# Side-chain substitutions in a minibinder against a winged helix-turn-helix protein

The target was a winged helix-turn-helix domain-containing protein. The site lay in its largely helical N-terminal portion, which presents aliphatic and aromatic side chains among polar and charged ones.

Target sequence: MSSKNTDEVFELAEMYAVLAARNPDVYTDVYTHWNNQAQKLEHKGWKKMSGKTQHDKIMQHLKKAGSITVREAMLEYSIQSLTKRIQELREMGHNIVSKVKFHPVTGQKYTRYSLS

Starting binder, 93 residues: SNLPNLPSAREQFRIFENALNELEREARRGYRRSPYKEDYREVLGKISELKRDVREYKREYGRGEIPPHIAVMIIMDIIGIIESLRILERLSQ

All structures and effects on binding described here were computed, not measured. In the starting model, the binder's opening loop, helix 1 and helix 3 met the target around its Val9, Leu12, Tyr16 and Trp34. Each trial made substitutions in the binder, starting from the best design so far, and only those described as kept were carried forward.

## Trial 1: Asn2→Ser, Phe16→Trp and Ile87→Leu

Asn2→Ser, Phe16→Trp and Ile87→Leu made no real difference to predicted affinity. In helix 1, tryptophan lay against target Leu12 as phenylalanine had, so the larger ring found no new partner. The pose shifted, and the backbone hydrogen bond from binder position 2 to target Arg22 disappeared. Neither residue at binder position 87 made steady contact.

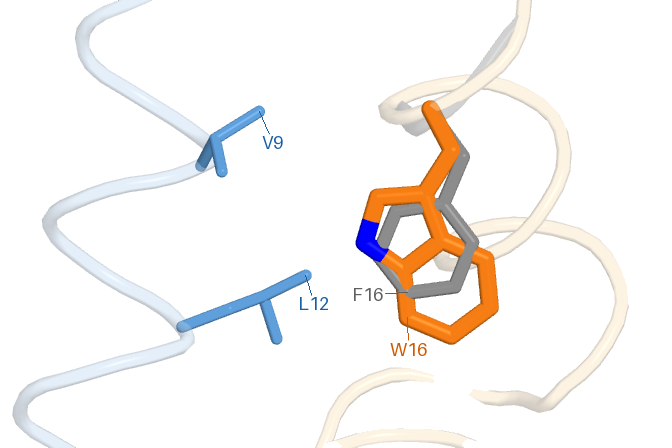
Phe16→Trp beside target Val9 and Leu12, with the old side chain gray, the new one orange and target residues blue. Only one of the repeated predictions is pictured each time, with dashes for its possible hydrogen bonds; the text counts only contacts that most of the models share.

## Trial 2: Leu23→Tyr, Met76→Ile and Asp77→Gln

Following Leu23→Tyr, Met76→Ile and Asp77→Gln, the target was predicted to be bound better, and all three were kept. In helix 1, tyrosine replaced leucine's packing against target Thr6 with a hydrogen bond. In helix 3, isoleucine retained methionine's contacts with target Trp34 and Gln37 and added His33, while binder Gln77 had no steady partner. Either new contact may have helped, but their effects were not separated.

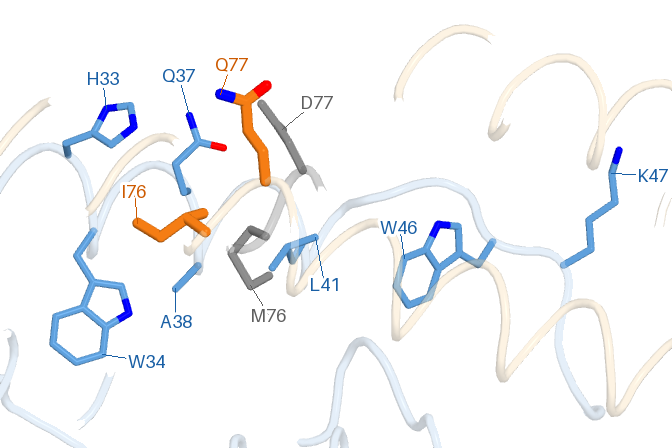
Met76→Ile and Asp77→Gln with target His33, Trp34 and Gln37.

## Trial 3: Ile75→Gln and Gly80→Ile

With Ile75→Gln and Gly80→Ile, binding was expected to be severely compromised. Binder Ile75 had rested against target Leu12, Ala13 and Tyr16, and binder Gly80 had grazed target Leu41. The variant could not be placed reliably, so its contacts were unknown. A polar amide in a hydrophobic patch and added bulk at the glycine were both plausible causes.

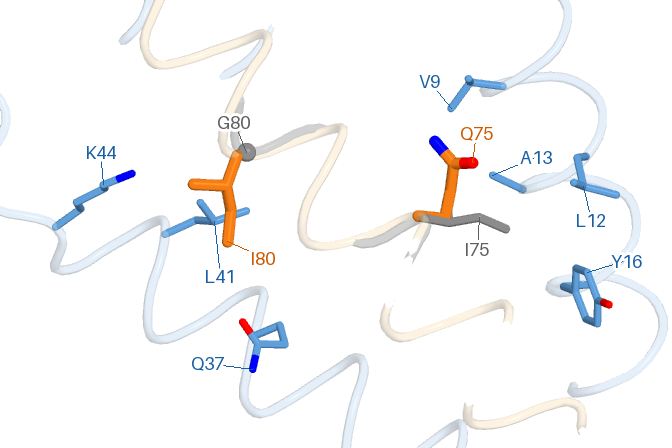
Ile75→Gln and Gly80→Ile laid onto the earlier pose, with target Leu12, Ala13, Tyr16 and Leu41.

## Trial 4: Phe16→Tyr

The prediction for Phe16→Tyr was essentially unchanged affinity. Tyrosine lay against target Leu12 just as phenylalanine and tryptophan had, suggesting that any of these rings sufficed. In a shifted pose, binder Asp39 gained a salt bridge to target Lys44 while the opening loop lost contacts.

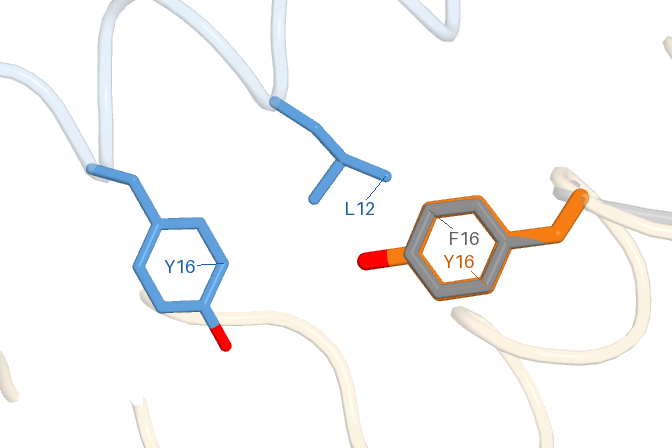
Phe16→Tyr beside target Leu12 and Tyr16.

## Trial 5: Gln12→Trp and Arg86→Val

After Gln12→Trp and Arg86→Val, the target was predicted to be bound less well than by the best design so far. Binder Gln12 had touched target Leu12 and Tyr16 and hydrogen-bonded to the latter, whereas tryptophan reached only Leu12. Valine exchanged arginine's hydrogen bond to target Ser78 for packing against Met1, and the pose shifted. Either lost hydrogen bond could have mattered.

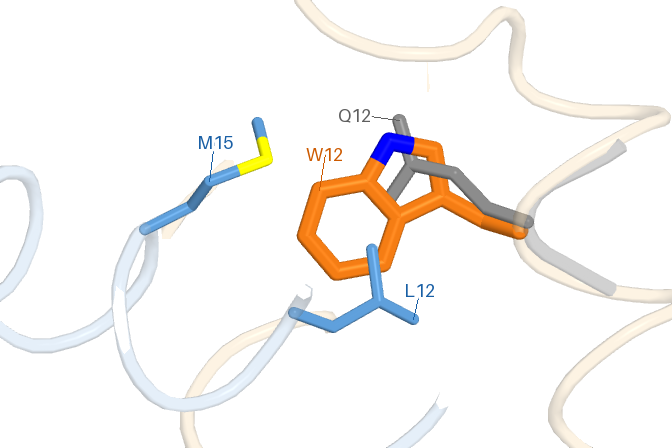
Gln12→Trp beside target Leu12 and Met15.

## Trial 6: Ala19→Val, Ile75→Thr and Ile76→Met

Ala19→Val, Ile75→Thr and Ile76→Met left modelled binding about the same. Valine made fuller contact than alanine with target Asn5 and Val9, while threonine gave up isoleucine's packing and only brushed target Val9 and Leu12. As the pose shifted, binder position 76 moved from target His33, Trp34 and Gln37 to Val30 and Tyr31. Gains and losses may have cancelled, and a small polar residue at binder position 75 was tolerated in this combination.

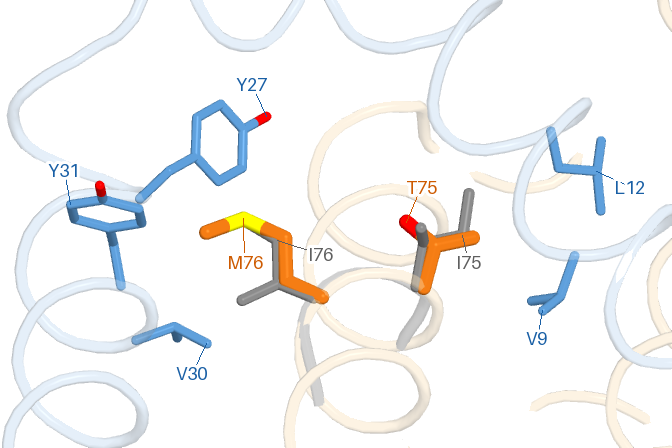
Ile75→Thr and Ile76→Met with target Val9, Leu12, Val30 and Tyr31.

## Trial 7: Asn5→Gln

Asn5→Gln brought no appreciable change in computed affinity. Both amides only skimmed target Met15 from the opening loop, so the extra methylene apparently had little to engage.

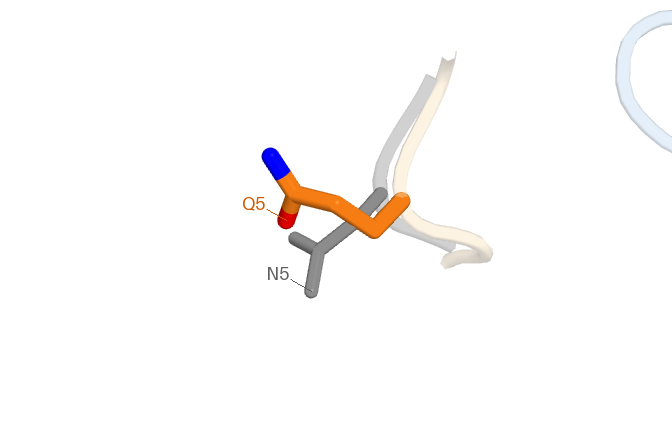
Asn5→Gln in the binder, with no target residue near enough to be drawn.

## Trial 8: Ala19→Leu

Following Ala19→Leu, the target was predicted to be bound more weakly. Leucine pressed against target Asn5 and Val9, which alanine had scarcely reached. The pose shifted, giving binder helix 2 new contacts while the opening loop lost ones with target Val18, Leu19 and Arg22. Similar shifts had accompanied neutral trials, so the contacts did not explain the loss. Leucine may have been too large for a space that had accepted valine in trial 6.

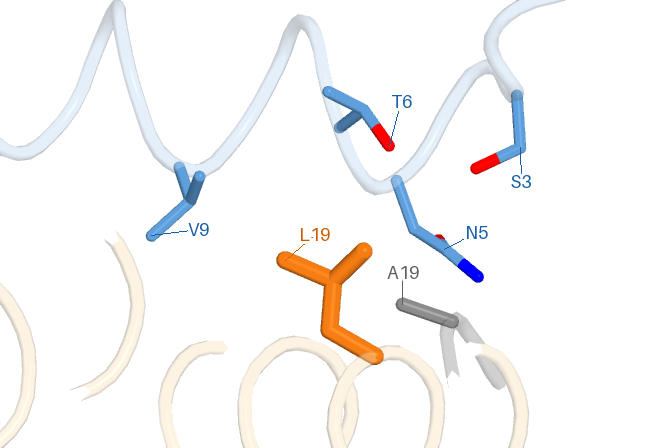
Ala19→Leu beside target Asn5, Thr6 and Val9.

## Trial 9: Pro68→Tyr and Met73→Thr

With Pro68→Tyr and Met73→Thr, binding was expected to be largely unaffected. Near the start of helix 3, tyrosine preserved proline's contacts with target Tyr16 and Tyr27 and added Leu19. Threonine grazed target Val30, where methionine had made no steady contact. The pose shifted and binder Val72 lost target Val30, perhaps offsetting the added packing.

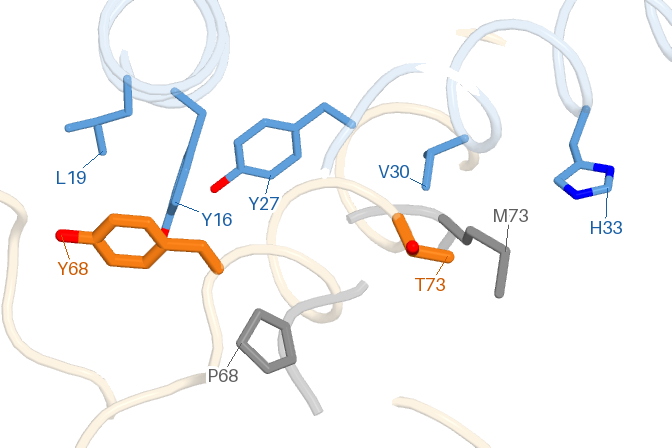
Pro68→Tyr and Met73→Thr with target Tyr16, Leu19, Tyr27 and Val30.

## Trial 10: Glu83→Gln and Ser84→Ile

Glu83→Gln and Ser84→Ile gave a predicted gain in affinity and were kept. Serine had touched target Trp46; in a shifted pose, isoleucine lay against target Trp34, Gln37, Ala38 and Leu41. Glutamine met target Ala38, replacing glutamate's marginal contacts elsewhere, and binder Tyr36 and Asp39 engaged target Lys44 as the opening loop lost contacts. A branched hydrophobic side chain plausibly suited this mostly nonpolar helical face, although removing the charge may also have helped.

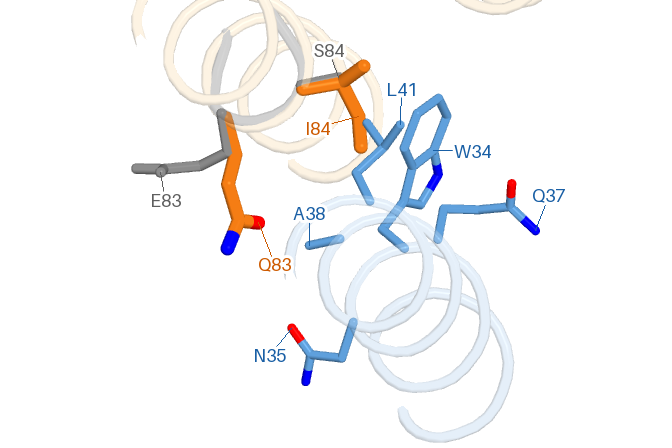
Ser84→Ile and Glu83→Gln with target Trp34, Gln37, Ala38 and Leu41.

## Trial 11: Glu42→His

After Glu42→His, the target was predicted to be bound less well. Both side chains only brushed target Gln37 from binder helix 2, so the contacts offered no explanation. Loss of negative charge or reduced helix stability remained possibilities.

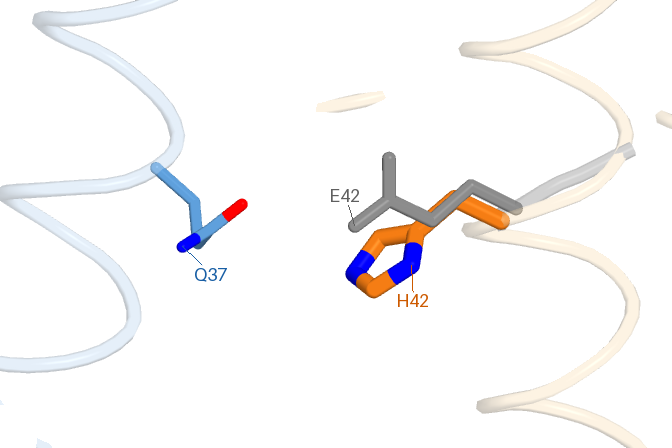
Binder Glu42→His beside target Gln37.

## Trial 12: Ile79→Met and Ile82→Leu

Ile79→Met and Ile82→Leu improved modelled binding, and both were kept. Methionine maintained the contact with target Phe10, and leucine settled against the same ring, which binder Ile82 had only grazed. Elsewhere, binder Tyr36 gained target Lys48 and binder Leu91 gained target Leu41. Lacking isoleucine's β-branch, the new side chains may have fitted around the ring more easily while favoring the helix.

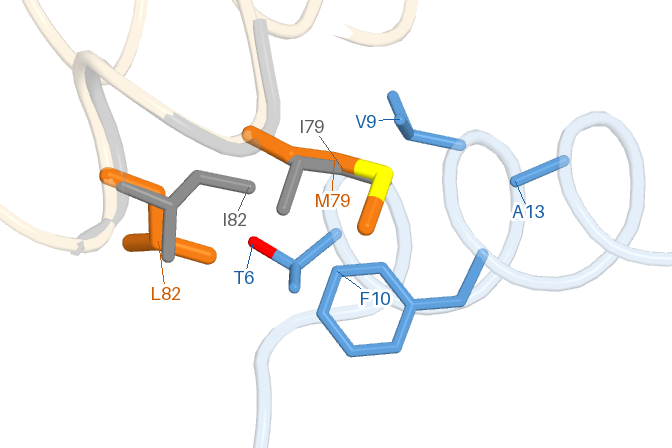
Ile79→Met and Ile82→Leu with target Thr6, Val9, Phe10 and Ala13.

## Trial 13: Pro4→Leu

For Pro4→Leu, predicted affinity was about the same. Leucine reached target Leu19, whereas proline had no steady partner. A hydrophobic contact from a potentially mobile loop may have been worth little.

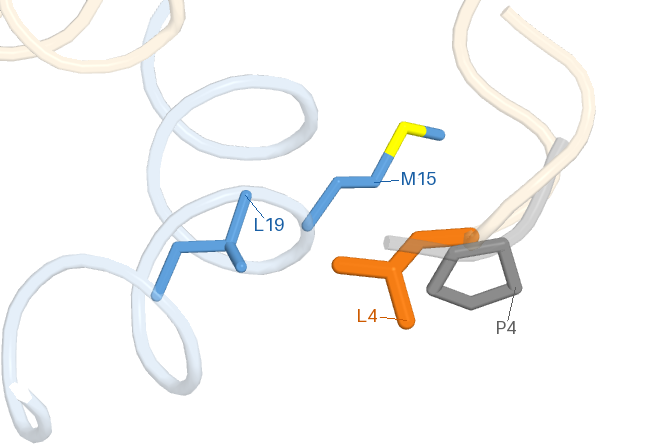
Pro4→Leu beside target Met15 and Leu19.

## Trial 14: Leu6→Lys, Tyr36→Arg and Ile76→His

Following Leu6→Lys, Tyr36→Arg and Ile76→His, the target was predicted to be bound far worse. In the binder's loops, lysine retained target Met15 but lost Tyr16, and arginine lost tyrosine's packing against target Lys44 and Lys48, possibly through charge repulsion. In a shifted pose, histidine met target Trp34 instead of isoleucine's partners Tyr27, Val30 and Tyr31. Each substitution made a packing residue more polar, and none could be blamed alone.

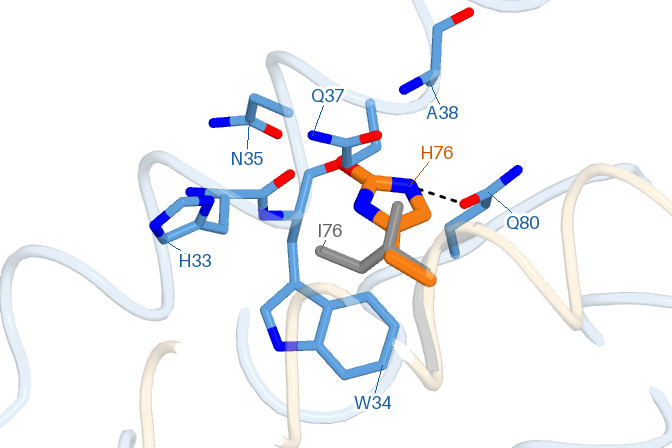
Ile76→His with target His33, Trp34 and Gln37.

## Trial 15: Tyr23→His and Leu82→Lys

With Tyr23→His and Leu82→Lys, binding was expected to be greatly weakened. The shorter histidine lost tyrosine's hydrogen bond to target Thr6. Lysine left target Phe10 and only skimmed Met1 and Thr6, consistent with a charged group being a poor replacement for leucine there. Either loss, or both, could have been responsible.

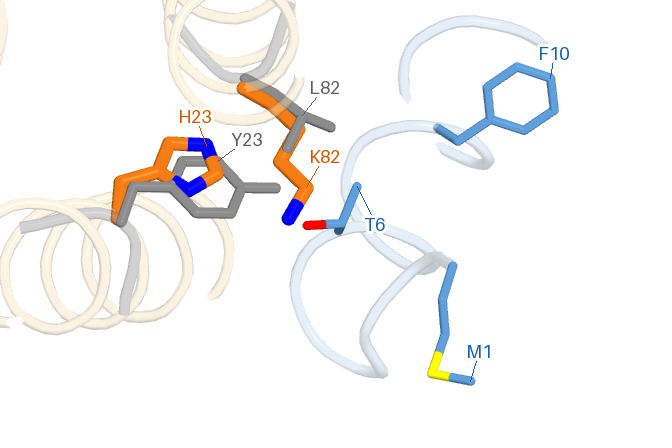
Leu82→Lys and Tyr23→His with target Met1, Thr6 and Phe10.

## Trial 16: Arg14→Asp, Ile75→Leu and Arg90→Val

Arg14→Asp, Ile75→Leu and Arg90→Val produced a predicted loss of affinity. Salt bridges from binder Arg14 to target Glu8 and from binder Arg90 to target Glu42 disappeared. Leucine preserved isoleucine's contacts with target Leu12, Ala13 and Tyr16, making the lost charge pairs the likelier cause, though a subtler packing defect was not excluded.

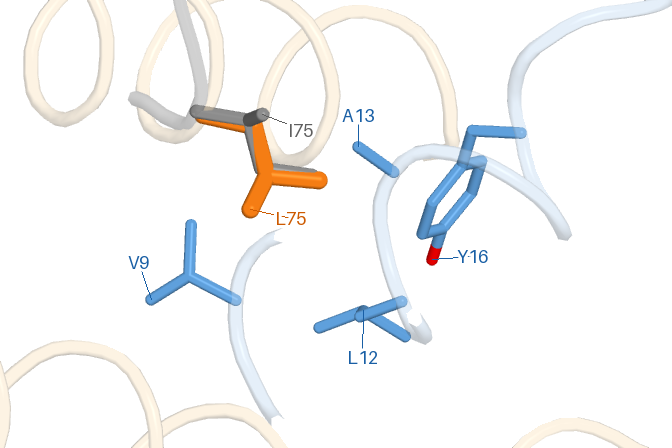
Ile75→Leu with target Val9, Leu12, Ala13 and Tyr16.

## Trial 17: Lys46→Trp, Ile84→Ser and Leu88→Tyr

After Lys46→Trp, Ile84→Ser and Leu88→Tyr, the target was predicted to be bound less well, and in a different pose. Serine lost isoleucine's contacts with target Trp34, Gln37, Ala38 and Leu41, and tyrosine lost leucine's contact with target Leu41. Binder position 46, in helix 2, moved from target Trp34 to Lys48. This fitted a role for aliphatic packing along that target helix without isolating any one substitution.

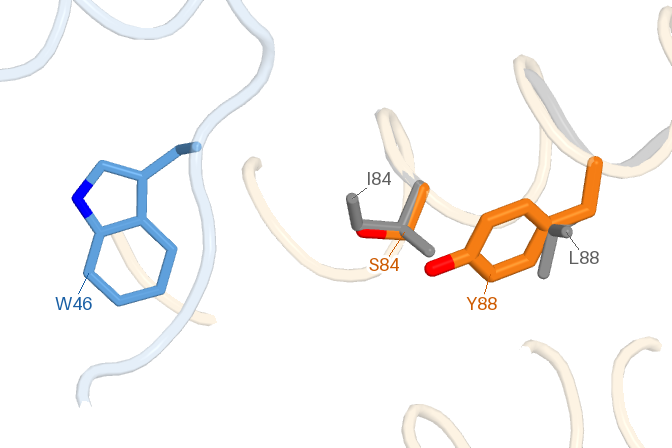
Ile84→Ser and Leu88→Tyr with target Trp46.

## Trial 18: Val72→Ile

Val72→Ile improved computed binding and was kept. From helix 3, valine had touched target Tyr16 and Tyr27; isoleucine held both and also reached Leu19 and Ala20. The gain belonged to this substitution alone, probably because the extra carbon filled spare hydrophobic space while preserving the branched shape.

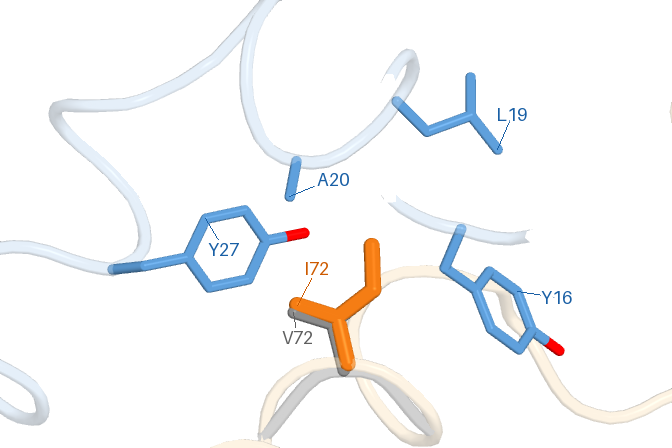
Val72→Ile with target Tyr16, Leu19, Ala20 and Tyr27.

## Trial 19: Glu42→Asn, Pro68→Lys and Leu91→Arg

The prediction for Glu42→Asn, Pro68→Lys and Leu91→Arg was a large loss of affinity. Lysine retained target Tyr16 but traded Leu19 for Tyr27, arginine met target Trp46 and Met49 instead of Leu41 and Gly45, and binder position 42 remained peripheral. The pose shifted, breaking the salt bridge from binder Asp39 to target Lys44. Every substitution made the binder more positive, which may have suited neither the hydrophobic patches nor the nearby target lysines.

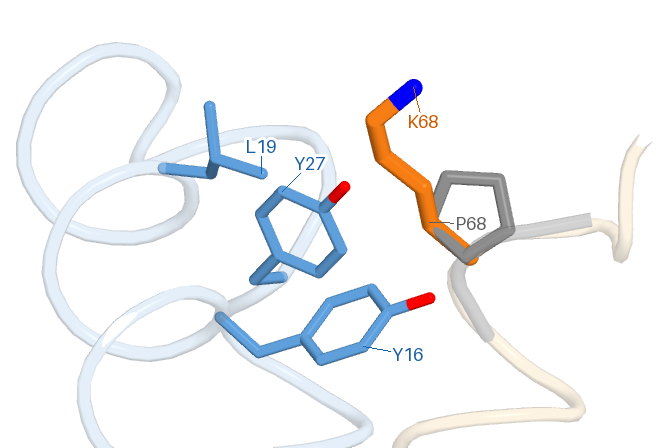
Pro68→Lys with target Tyr16, Leu19 and Tyr27.

## The final design and what the target favored

The best design overall came from trial 18 and carried Leu23→Tyr, Val72→Ile, Met76→Ile, Asp77→Gln, Ile79→Met, Ile82→Leu, Glu83→Gln and Ser84→Ile. Its interface was modelled with confidence, and its predicted binding was far better than that of the starting binder.

Final sequence: SNLPNLPSAREQFRIFENALNEYEREARRGYRRSPYKEDYREVLGKISELKRDVREYKREYGRGEIPPHIAIMIIIQIMGILQILRILERLSQ

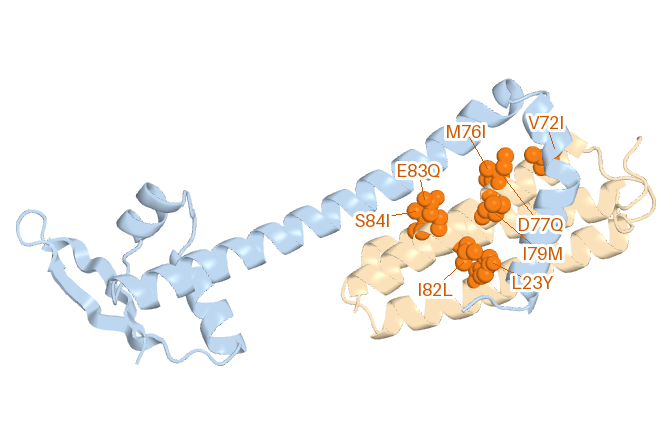
The final complex, with the target pale blue, the binder pale orange and side chains that differ from the start as orange spheres.

The predictions favored a mainly aliphatic face along binder helix 3. Its Ile72 and Ile75 lay against target Tyr16, its Ile76 against target Tyr27, Val30 and Tyr31, and its Met79 and Leu82 against target Phe10. Binder Ile84, Ile87, Leu88 and Leu91 followed the target helix from Trp34 to Gly45. Among the gains, only isoleucine at position 72 was tested alone.

Around this face, the predictions favored matched polar groups: hydrogen bonds from binder Gln12 and Tyr23 to target Tyr16 and Thr6, and salt bridges from binder Arg14, Asp39 and Arg90 to target Glu8, Lys44 and Glu42, respectively. Larger side chains at binder positions 4, 5 and 16 offered no evident benefit. The predictions argued against leucine at binder position 19 and histidine at 42 and, from combined substitutions only, against breaking the polar pairs or putting charged or larger polar side chains in place of the binder's hydrophobic contacts.